# Designing a minibinder against a heavy-metal-associated domain protein

The target was a heavy-metal-associated domain-containing protein from Flavobacteriaceae: MKNQIQIQNLKCGGCAKTISKNLEQITGVTNLSIDIENSTVEFTTENDALLEKVTIELNKMGYPQISDTNDFTHIAKSFVSCGMGKFSK

The starting design was a helical minibinder of 91 residues: NHLARRRRQRRMIRELRRTARRLVRAVERGDLRRALRLLLDMMEMYMEVPEDDDEMEEAFSDELAKVAVEFQKQGLGQPFIRFMDDFFARQ

Structure prediction before any mutation:
Amino acid sequence: MKNQIQIQNLKCGGCAKTISKNLEQITGVTNLSIDIENSTVEFTTENDALLEKVTIELNKMGYPQISDTNDFTHIAKSFVSCGMGKFSK
Amino acid sequence: NHLARRRRQRRMIRELRRTARRLVRAVERGDLRRALRLLLDMMEMYMEVPEDDDEMEEAFSDELAKVAVEFQKQGLGQPFIRFMDDFFARQ
């Protein structure tokens, strides 16, 4: 089933790279697409449990859904996540 | 070797935590100039973290979150965000 979620703190290609790396490792998640301009992540999952897992992982990386709380803990984590992707080879 | 890597990791975590404690105290006291200098030191340590060291990445993420929360508590959330944006723009 195809999923589209809007997230917070998505700013740059580094963020997108980190999100892609971590989500592509989840078995059963395919067709991952990240739209930085619209702060949107699209992906296909086999079931709702995998959708929930993707949402939890995004939150842990500092990219909570637009409907979720975004505090300075999330903001700090998003900077670390963005740096990982920006400076990754 | 694994033992040498583990000792280096432990030293980095100790230095990170020491810097974060000094940074939180500077923010609590309103010493923004010192706080931003210590934040620069902390971010320079971040640039030294190996890409495949998940434990160091997690430790850094946790400590930076504590620092960020303190900036927010003291009404300095925007200076924190501006510093972080500027730091990554220069890299």
């Amino acid at each position: 089933m195809k999923n589209q979620i809007q997230i917070q703190n998505l700013k740059c290609g580094g963020c997108a790279k980190t999100i892609s790396k971590n989500l592509e490792q989840i078995t059963g998640v395919t067709n991952l697409s990240i739209d930085i301009e619209n702060s949107t992540v699209e992906f296909t999952t086999e079931n709702d449990a995998l959708l929930e897992k993707v949402t939890i992982e995004l939150n842990k990386m500092g990219y909570p859904q637009i409907s979720d709380t975004n505090d300075f803990t999330h903001i700090a984590k998003s900077f670390v996540s963005c740096g990982m992707g920006k400076f990754s080879k | 070797n694994h033992l040498a890597r583990r000792r280096r990791q432990r030293r980095m975590i100790r230095e990170l935590r020491r810097t974060a404690r000094r940074l939180v105290r500077a923010v609590e006291r309103g010493d923004l100039r010192r706080a931003l200098r210590l934040l620069l030191d902390m971010m320079e340590m971040y640039m030294e973290v190996p890409e495949d060291d998940d434990e160091m990445e997690e430790a850094f993420s946790d400590e930076l979150a504590k620092v960020a929360v303190e900036f927010q508590k003291q009404g300095l959330g925007q200076p924190f965000i501006r510093f972080m944006d500027d730091f990554f723009a220069r890299q």

The binder lay along the target's helical stretch from F72 to F87. Binder helix 2 met target V80, G83, M84 and F87, helix 3 ran past target F72, T73, A76, K77, V80 and M84, and helix 4 covered target F72, F79 and F87. This largely nonpolar surface was supplemented by salt bridges to target K11 and K77.

All structures and outcomes described here were computed, and none was confirmed by experiment. Each mutant was compared with the parent sequence, the best design at that point, and its replacements were discarded unless it improved on that parent. Residues belong to the binder unless labelled as the target's.

## 1. Positions 51 and 68

E51→W with A68→V sharply decreased predicted affinity. Loop residue E51 had touched target S88 and hydrogen-bonded to the backbone of target K89, while A68 in helix 3 lay against target F72. The mutant could not be placed reliably. Added bulk at either site may have been responsible.

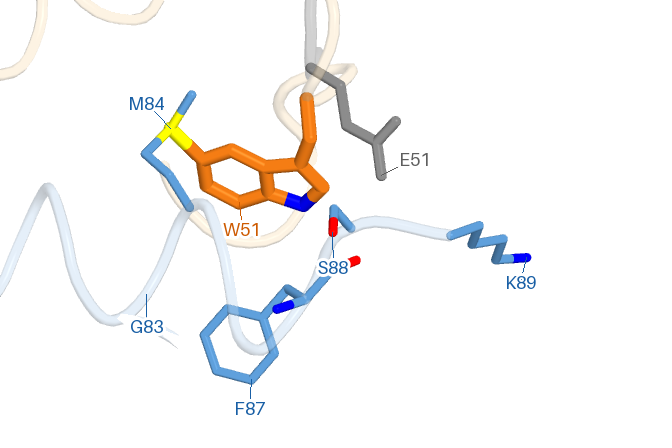
E51→W near target M84, F87, S88 and K89, with the old side chain gray, the new one orange and target residues blue, as in all close-ups. These views use one predicted model apiece and draw its polar contacts as dashes; the text goes by what most predictions agree on, which may be fewer bonds.

## 2. Position 86

D86→E left predicted affinity about the same. Neither side chain made lasting contact with the target from this helix 4 position, and the replacement preserved the charge.

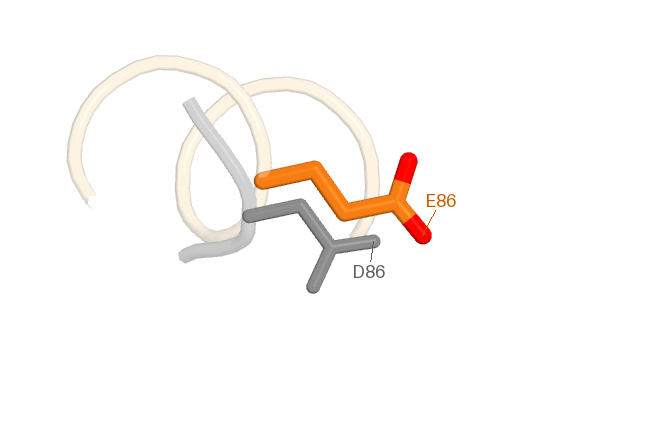
D86→E, with no target residue near enough to draw.

## 3. Positions 57, 64 and 80

The mutant carrying E57→W, L64→Y and F80→E came out far behind in the prediction. The original residues had contacted target M84, A76 and F72, respectively, and the model no longer found a dependable binding arrangement. Crowding along helix 3 or a charge beside the target's aromatic ring could each explain this.

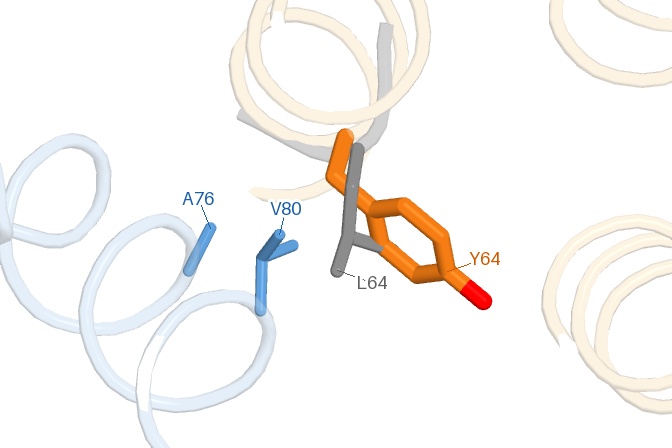
L64→Y near target A76 and V80, with the mutant laid onto the parent's pose.

## 4. Positions 51, 77 and 84

Together, E51→Q, G77→Y and M84→V were predicted to be very harmful. E51 had met target S88 and K89, while in helix 4, G77 grazed target F72 and M84 rested on target F79. The mutant's placement was too uncertain to reveal new contacts, and no replacement could be singled out.

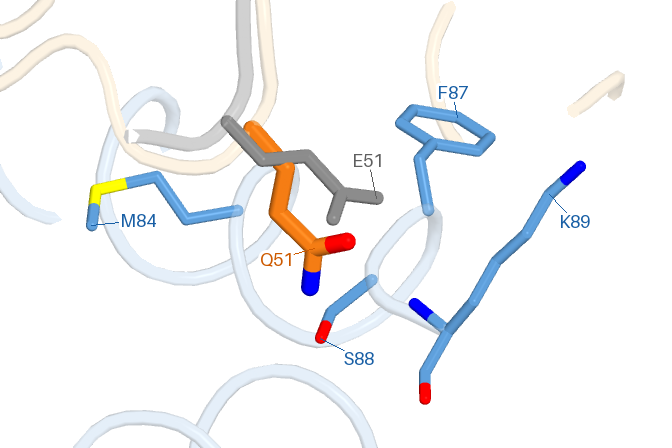
E51→Q near target M84, F87, S88 and K89, with the mutant laid onto the parent's pose.

## 5. Position 51

With E51→G, predicted affinity increased. Glycine gave up the contact with target S88 and the hydrogen bond to target K89, only brushing target K21 and K89. Contacts alone did not explain the gain, although glycine may have let the loop settle more comfortably. This mutant became the parent sequence.

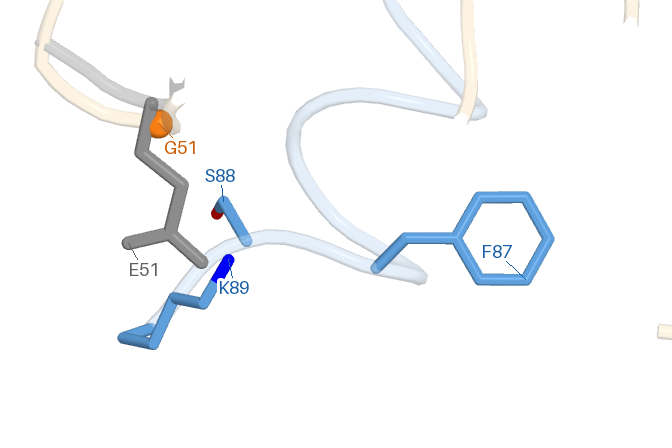
E51→G near target F87, S88 and K89.

## 6. Positions 89 and 91

A89→L with Q91→A was expected to reduce affinity greatly. Position 89 in helix 4 still only grazed target K86, and the terminal residue 91 still touched target F87. Farther away, V69 lost contact with target F72. These modest changes did not account for so large a decline.

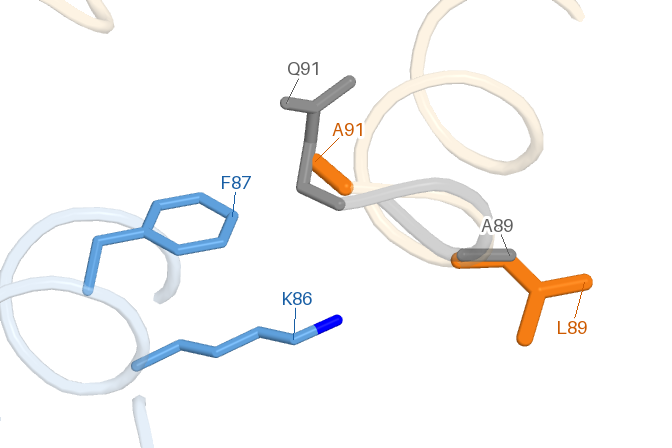
Q91→A and A89→L near target K86 and F87.

## 7. Positions 61 and 88

Predicted affinity fell steeply with S61→A and F88→W. Position 61 in helix 3 remained against target V80. Tryptophan kept the contacts of F88 with target F79, G83, K86 and F87, and added a hydrogen bond to the backbone of target F79, but Y46 lost contact with target G83. The larger ring may have disturbed its neighbours, though S61→A could also have contributed.

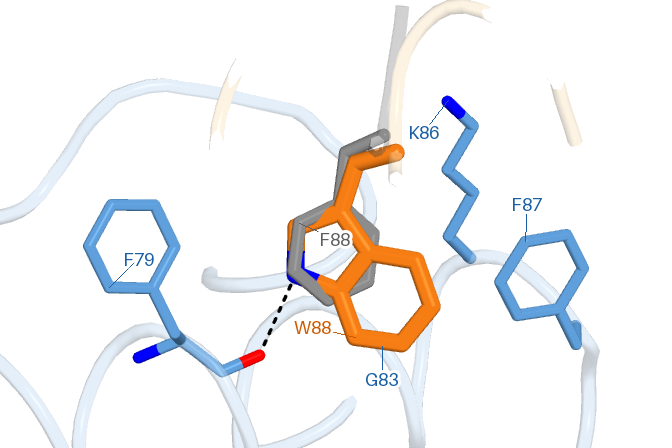
F88→W among target F79, G83, K86 and F87.

## 8. Position 77

G77→A came out behind in the prediction. The new methyl group made fuller contact with target F72, and A65 reached target K77. However, L64 lost target A76, V69 lost target F72, and F88 lost its backbone hydrogen bond to target K86. In this parent, the local gain apparently came at the expense of the wider fit.

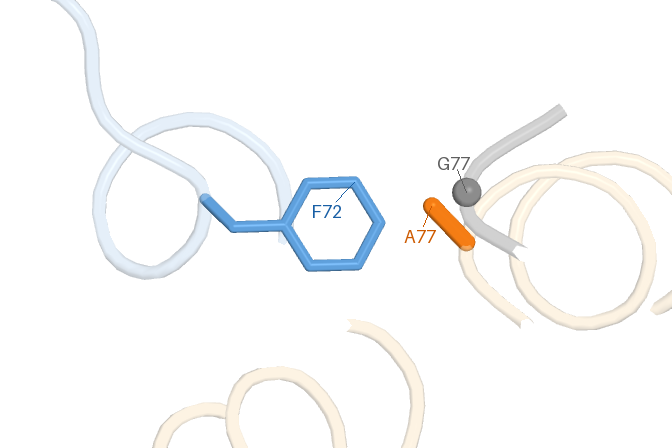
G77→A beside target F72.

## 9. Positions 46, 48 and 54

The combination of Y46→L, E48→Q and D54→N was predicted to be helpful. In helix 2, leucine exchanged the tyrosine's hydrogen bonds to the target backbone for nonpolar contact with target V80 and M84, while position 48 remained uninvolved. In helix 3, N54 hydrogen-bonded to target K21 and Q25, where aspartate had made no lasting contact. Unlike a carboxylate, an amide can both donate and accept hydrogen bonds.

V49 also reached target M84, A65 met target K77, and the G51 backbone bonded to target K21. Losses included the salt bridge from D62 to target K77. The credit could not be divided, and all three replacements entered the parent sequence.

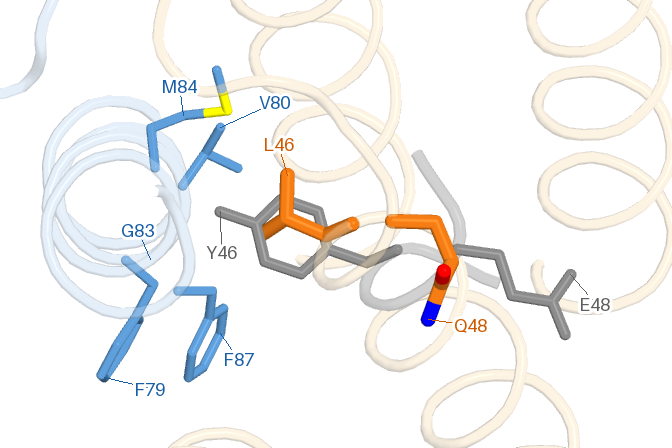
Y46→L and E48→Q near target F79, V80, G83, M84 and F87.

## 10. Position 64

L64→K caused a large decrease in predicted affinity. Leucine had covered target A76 and V80, and with lysine no trustworthy complex emerged. Burying a charge against these nonpolar residues was probably too costly.

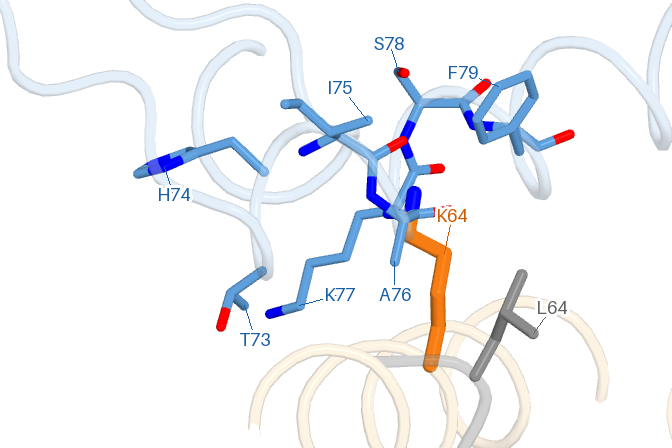
L64→K near target T73, A76, K77 and F79, with the mutant laid onto the parent's pose.

## 11. Positions 65 and 85

A65→N with D85→K finished far behind the parent sequence in the prediction. The binder shifted, moving position 65 from target T73 and K77 to target V80. Lysine at 85 lay against target F79 and could not replace the salt bridge to target K11. New backbone hydrogen bonds from V49 and G51 to target K89 evidently did not compensate for the rearrangement, which also separated L46 from target V80 and V49 from target M84.

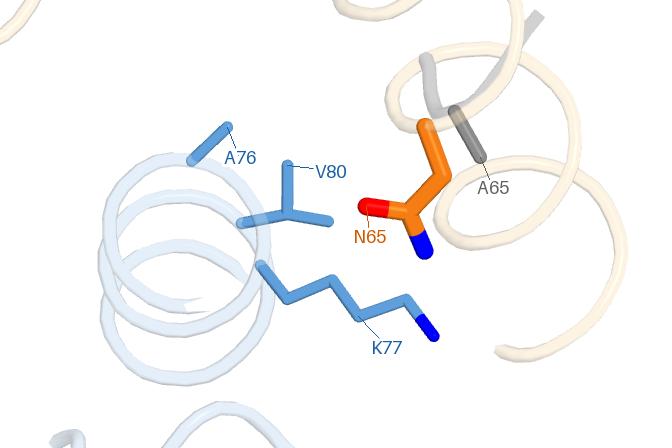
A65→N near target A76, K77 and V80, with the old binder laid onto the new pose.

## 12. Positions 55 and 64

E55→V with L64→V was expected to enhance affinity. Position 55 in helix 3 had no persistent target contact before or after. Valine at 64 kept target V80 but released target A76, which F80 now touched, and E57 gained a hydrogen bond to target N22. F60 lost target V80, and F80 lost target F79. The shorter side chain may have allowed a closer fit, although its effect was not separated from that of E55→V. Both were carried into the parent sequence.

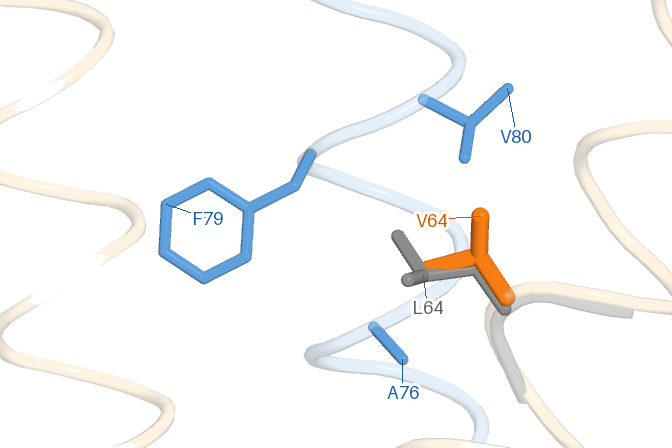
L64→V near target A76, F79 and V80.

## 13. Positions 64, 80 and 91

Combining V64→L, F80→Y and Q91→I lowered predicted affinity markedly. Leucine still met target V80, tyrosine kept target F72 but traded target A76 for F79, and isoleucine touched target K86 as well as F87. The hydrogen bond from E57 to target N22 disappeared. This partly undid the preceding rearrangement, but the loss could not be assigned to one replacement.

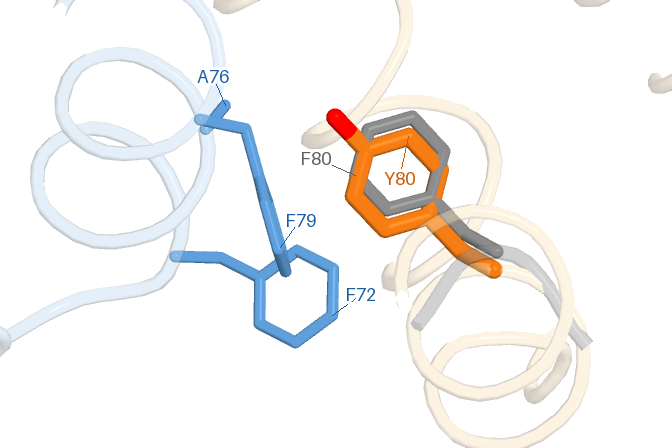
F80→Y near target F72, A76 and F79.

## 14. Positions 17 and 72

R17→Y with Q72→E was predicted to be harmful. Position 17 in helix 1 stayed clear of the target, and position 72 in helix 3 remained against target F72. F88 lost contact with target K86, but the contacts offered no clear cause.

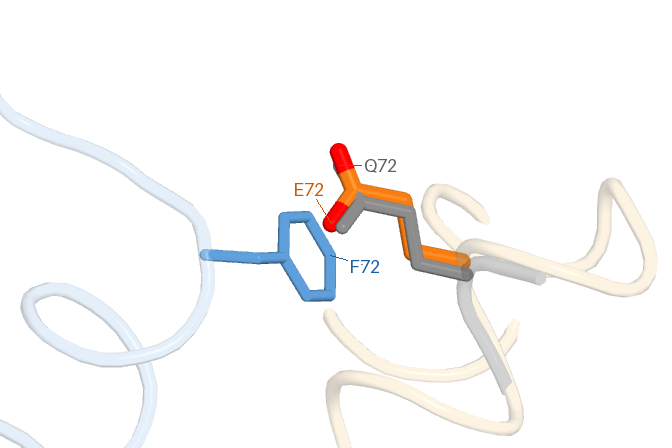
Q72→E beside target F72.

## 15. Position 77

G77→A, made in the current parent sequence, left predicted affinity essentially unchanged. Alanine again pressed against target F72, while L46 gained target G83 and F88 lost target K86. The contrast with mutant 8 suggested that the cost of this methyl group depended on the surrounding sequence.

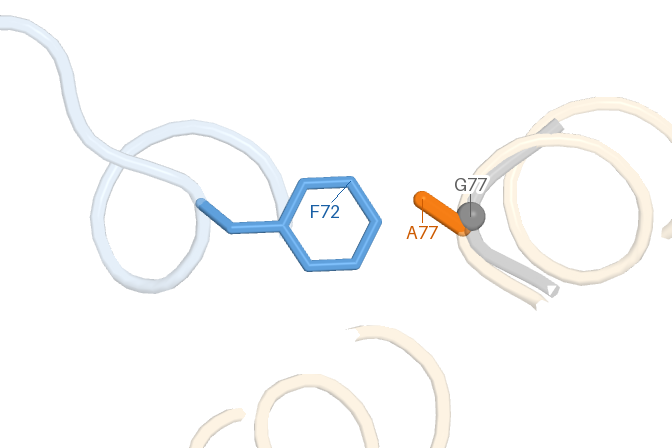
G77→A next to target F72.

## 16. Position 64

For V64→E, the prediction was a steep drop in affinity. Valine had rested on target V80, and the glutamate mutant had no reliable placement. Together with L64→K, this implied that the site tolerated neither sign of charge.

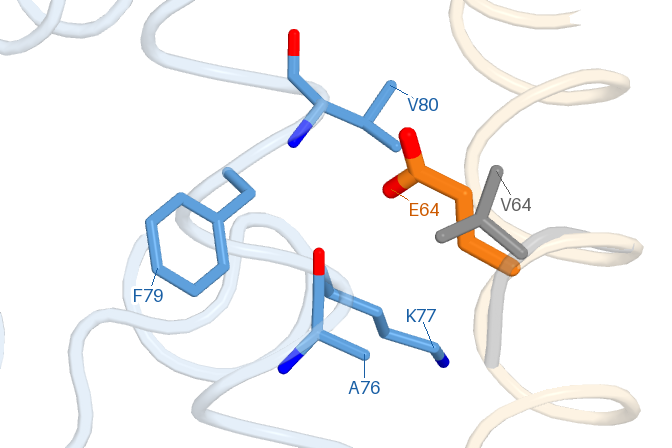
V64→E near target A76, K77, F79 and V80, with the mutant laid onto the parent's pose.

## 17. Position 72

Q72→E alone was predicted to be harmless. Glutamate, similar in shape to glutamine, kept the contact with target F72. The decline in mutant 14 therefore probably came from R17→Y or from the combination.

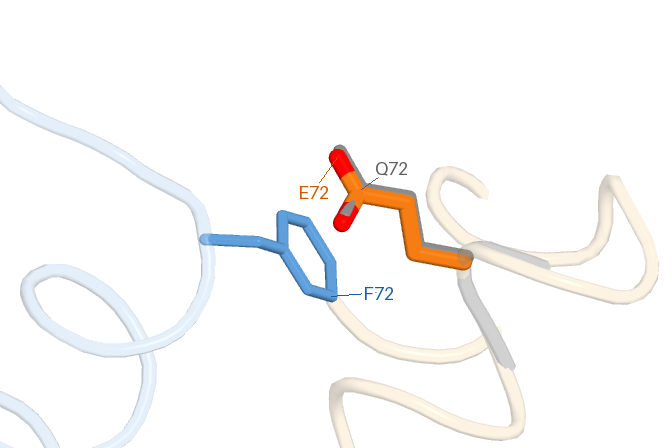
Q72→E alongside target F72.

## 18. Positions 74 and 85

Q74→A with D85→E came out level in the prediction. Position 74 in helix 3 did not engage the target in either form. Glutamate at 85 lay against target F79, which aspartate had only skimmed, and L46 gained target G83. These additions brought no evident benefit.

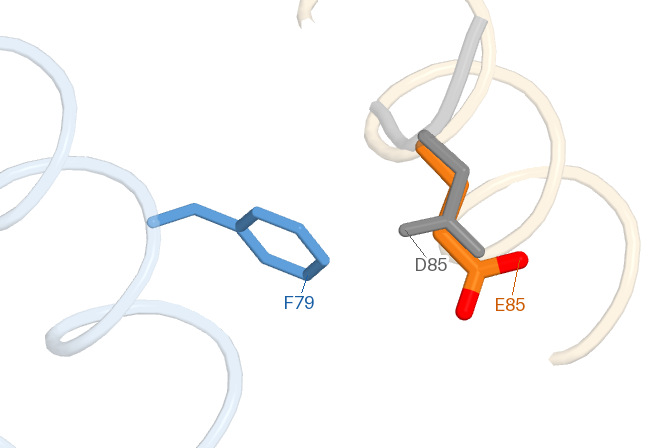
D85→E beside target F79.

## The final design

The best design was mutant 12: NHLARRRRQRRMIRELRRTARRLVRAVERGDLRRALRLLLDMMEMLMQVPGDDNVMEEAFSDEVAKVAVEFQKQGLGQPFIRFMDDFFARQ

It carried Y46→L, E48→Q, E51→G, D54→N, E55→V and L64→V. It came out far ahead of the starting design in the prediction, and its interface was modelled with confidence.

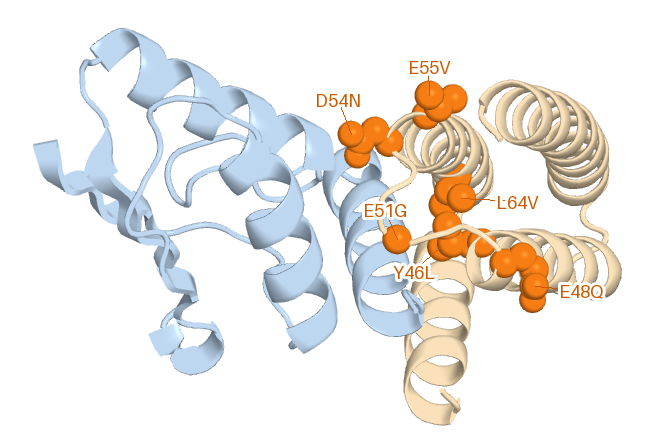
The final complex, with the target pale blue, the binder pale orange and side chains differing from the start as orange spheres.

## What the target wants from a binder

The predictions favored continuous nonpolar cover of the target's F72 to F87 stretch. A68, F80, I81 and the side chain of Q72 surrounded target F72, while I81, M84 and F88 covered target F79. L46 and V64 met target V80, L46 and V49 met target M84, and L46, M47, F87, F88 and Q91 gathered around target F87. At the edge, they favored a design with glycine at 51 and polar side chains at 54 and 57, giving hydrogen bonds to target K21, Q25 and N22, respectively.

The clearest requirement was at position 64, where a compact hydrophobic residue was favored and either charge was strongly disfavored. More tentatively, because the replacements came in groups, the predictions favored keeping alanine at 65 and 68, phenylalanine at 80 and 88, and an acidic residue at 85. Conservative changes at 72 and 86 were tolerated. Adding bulk merely to gain a contact was best avoided, since new local contacts often came with losses elsewhere and no rise in predicted affinity.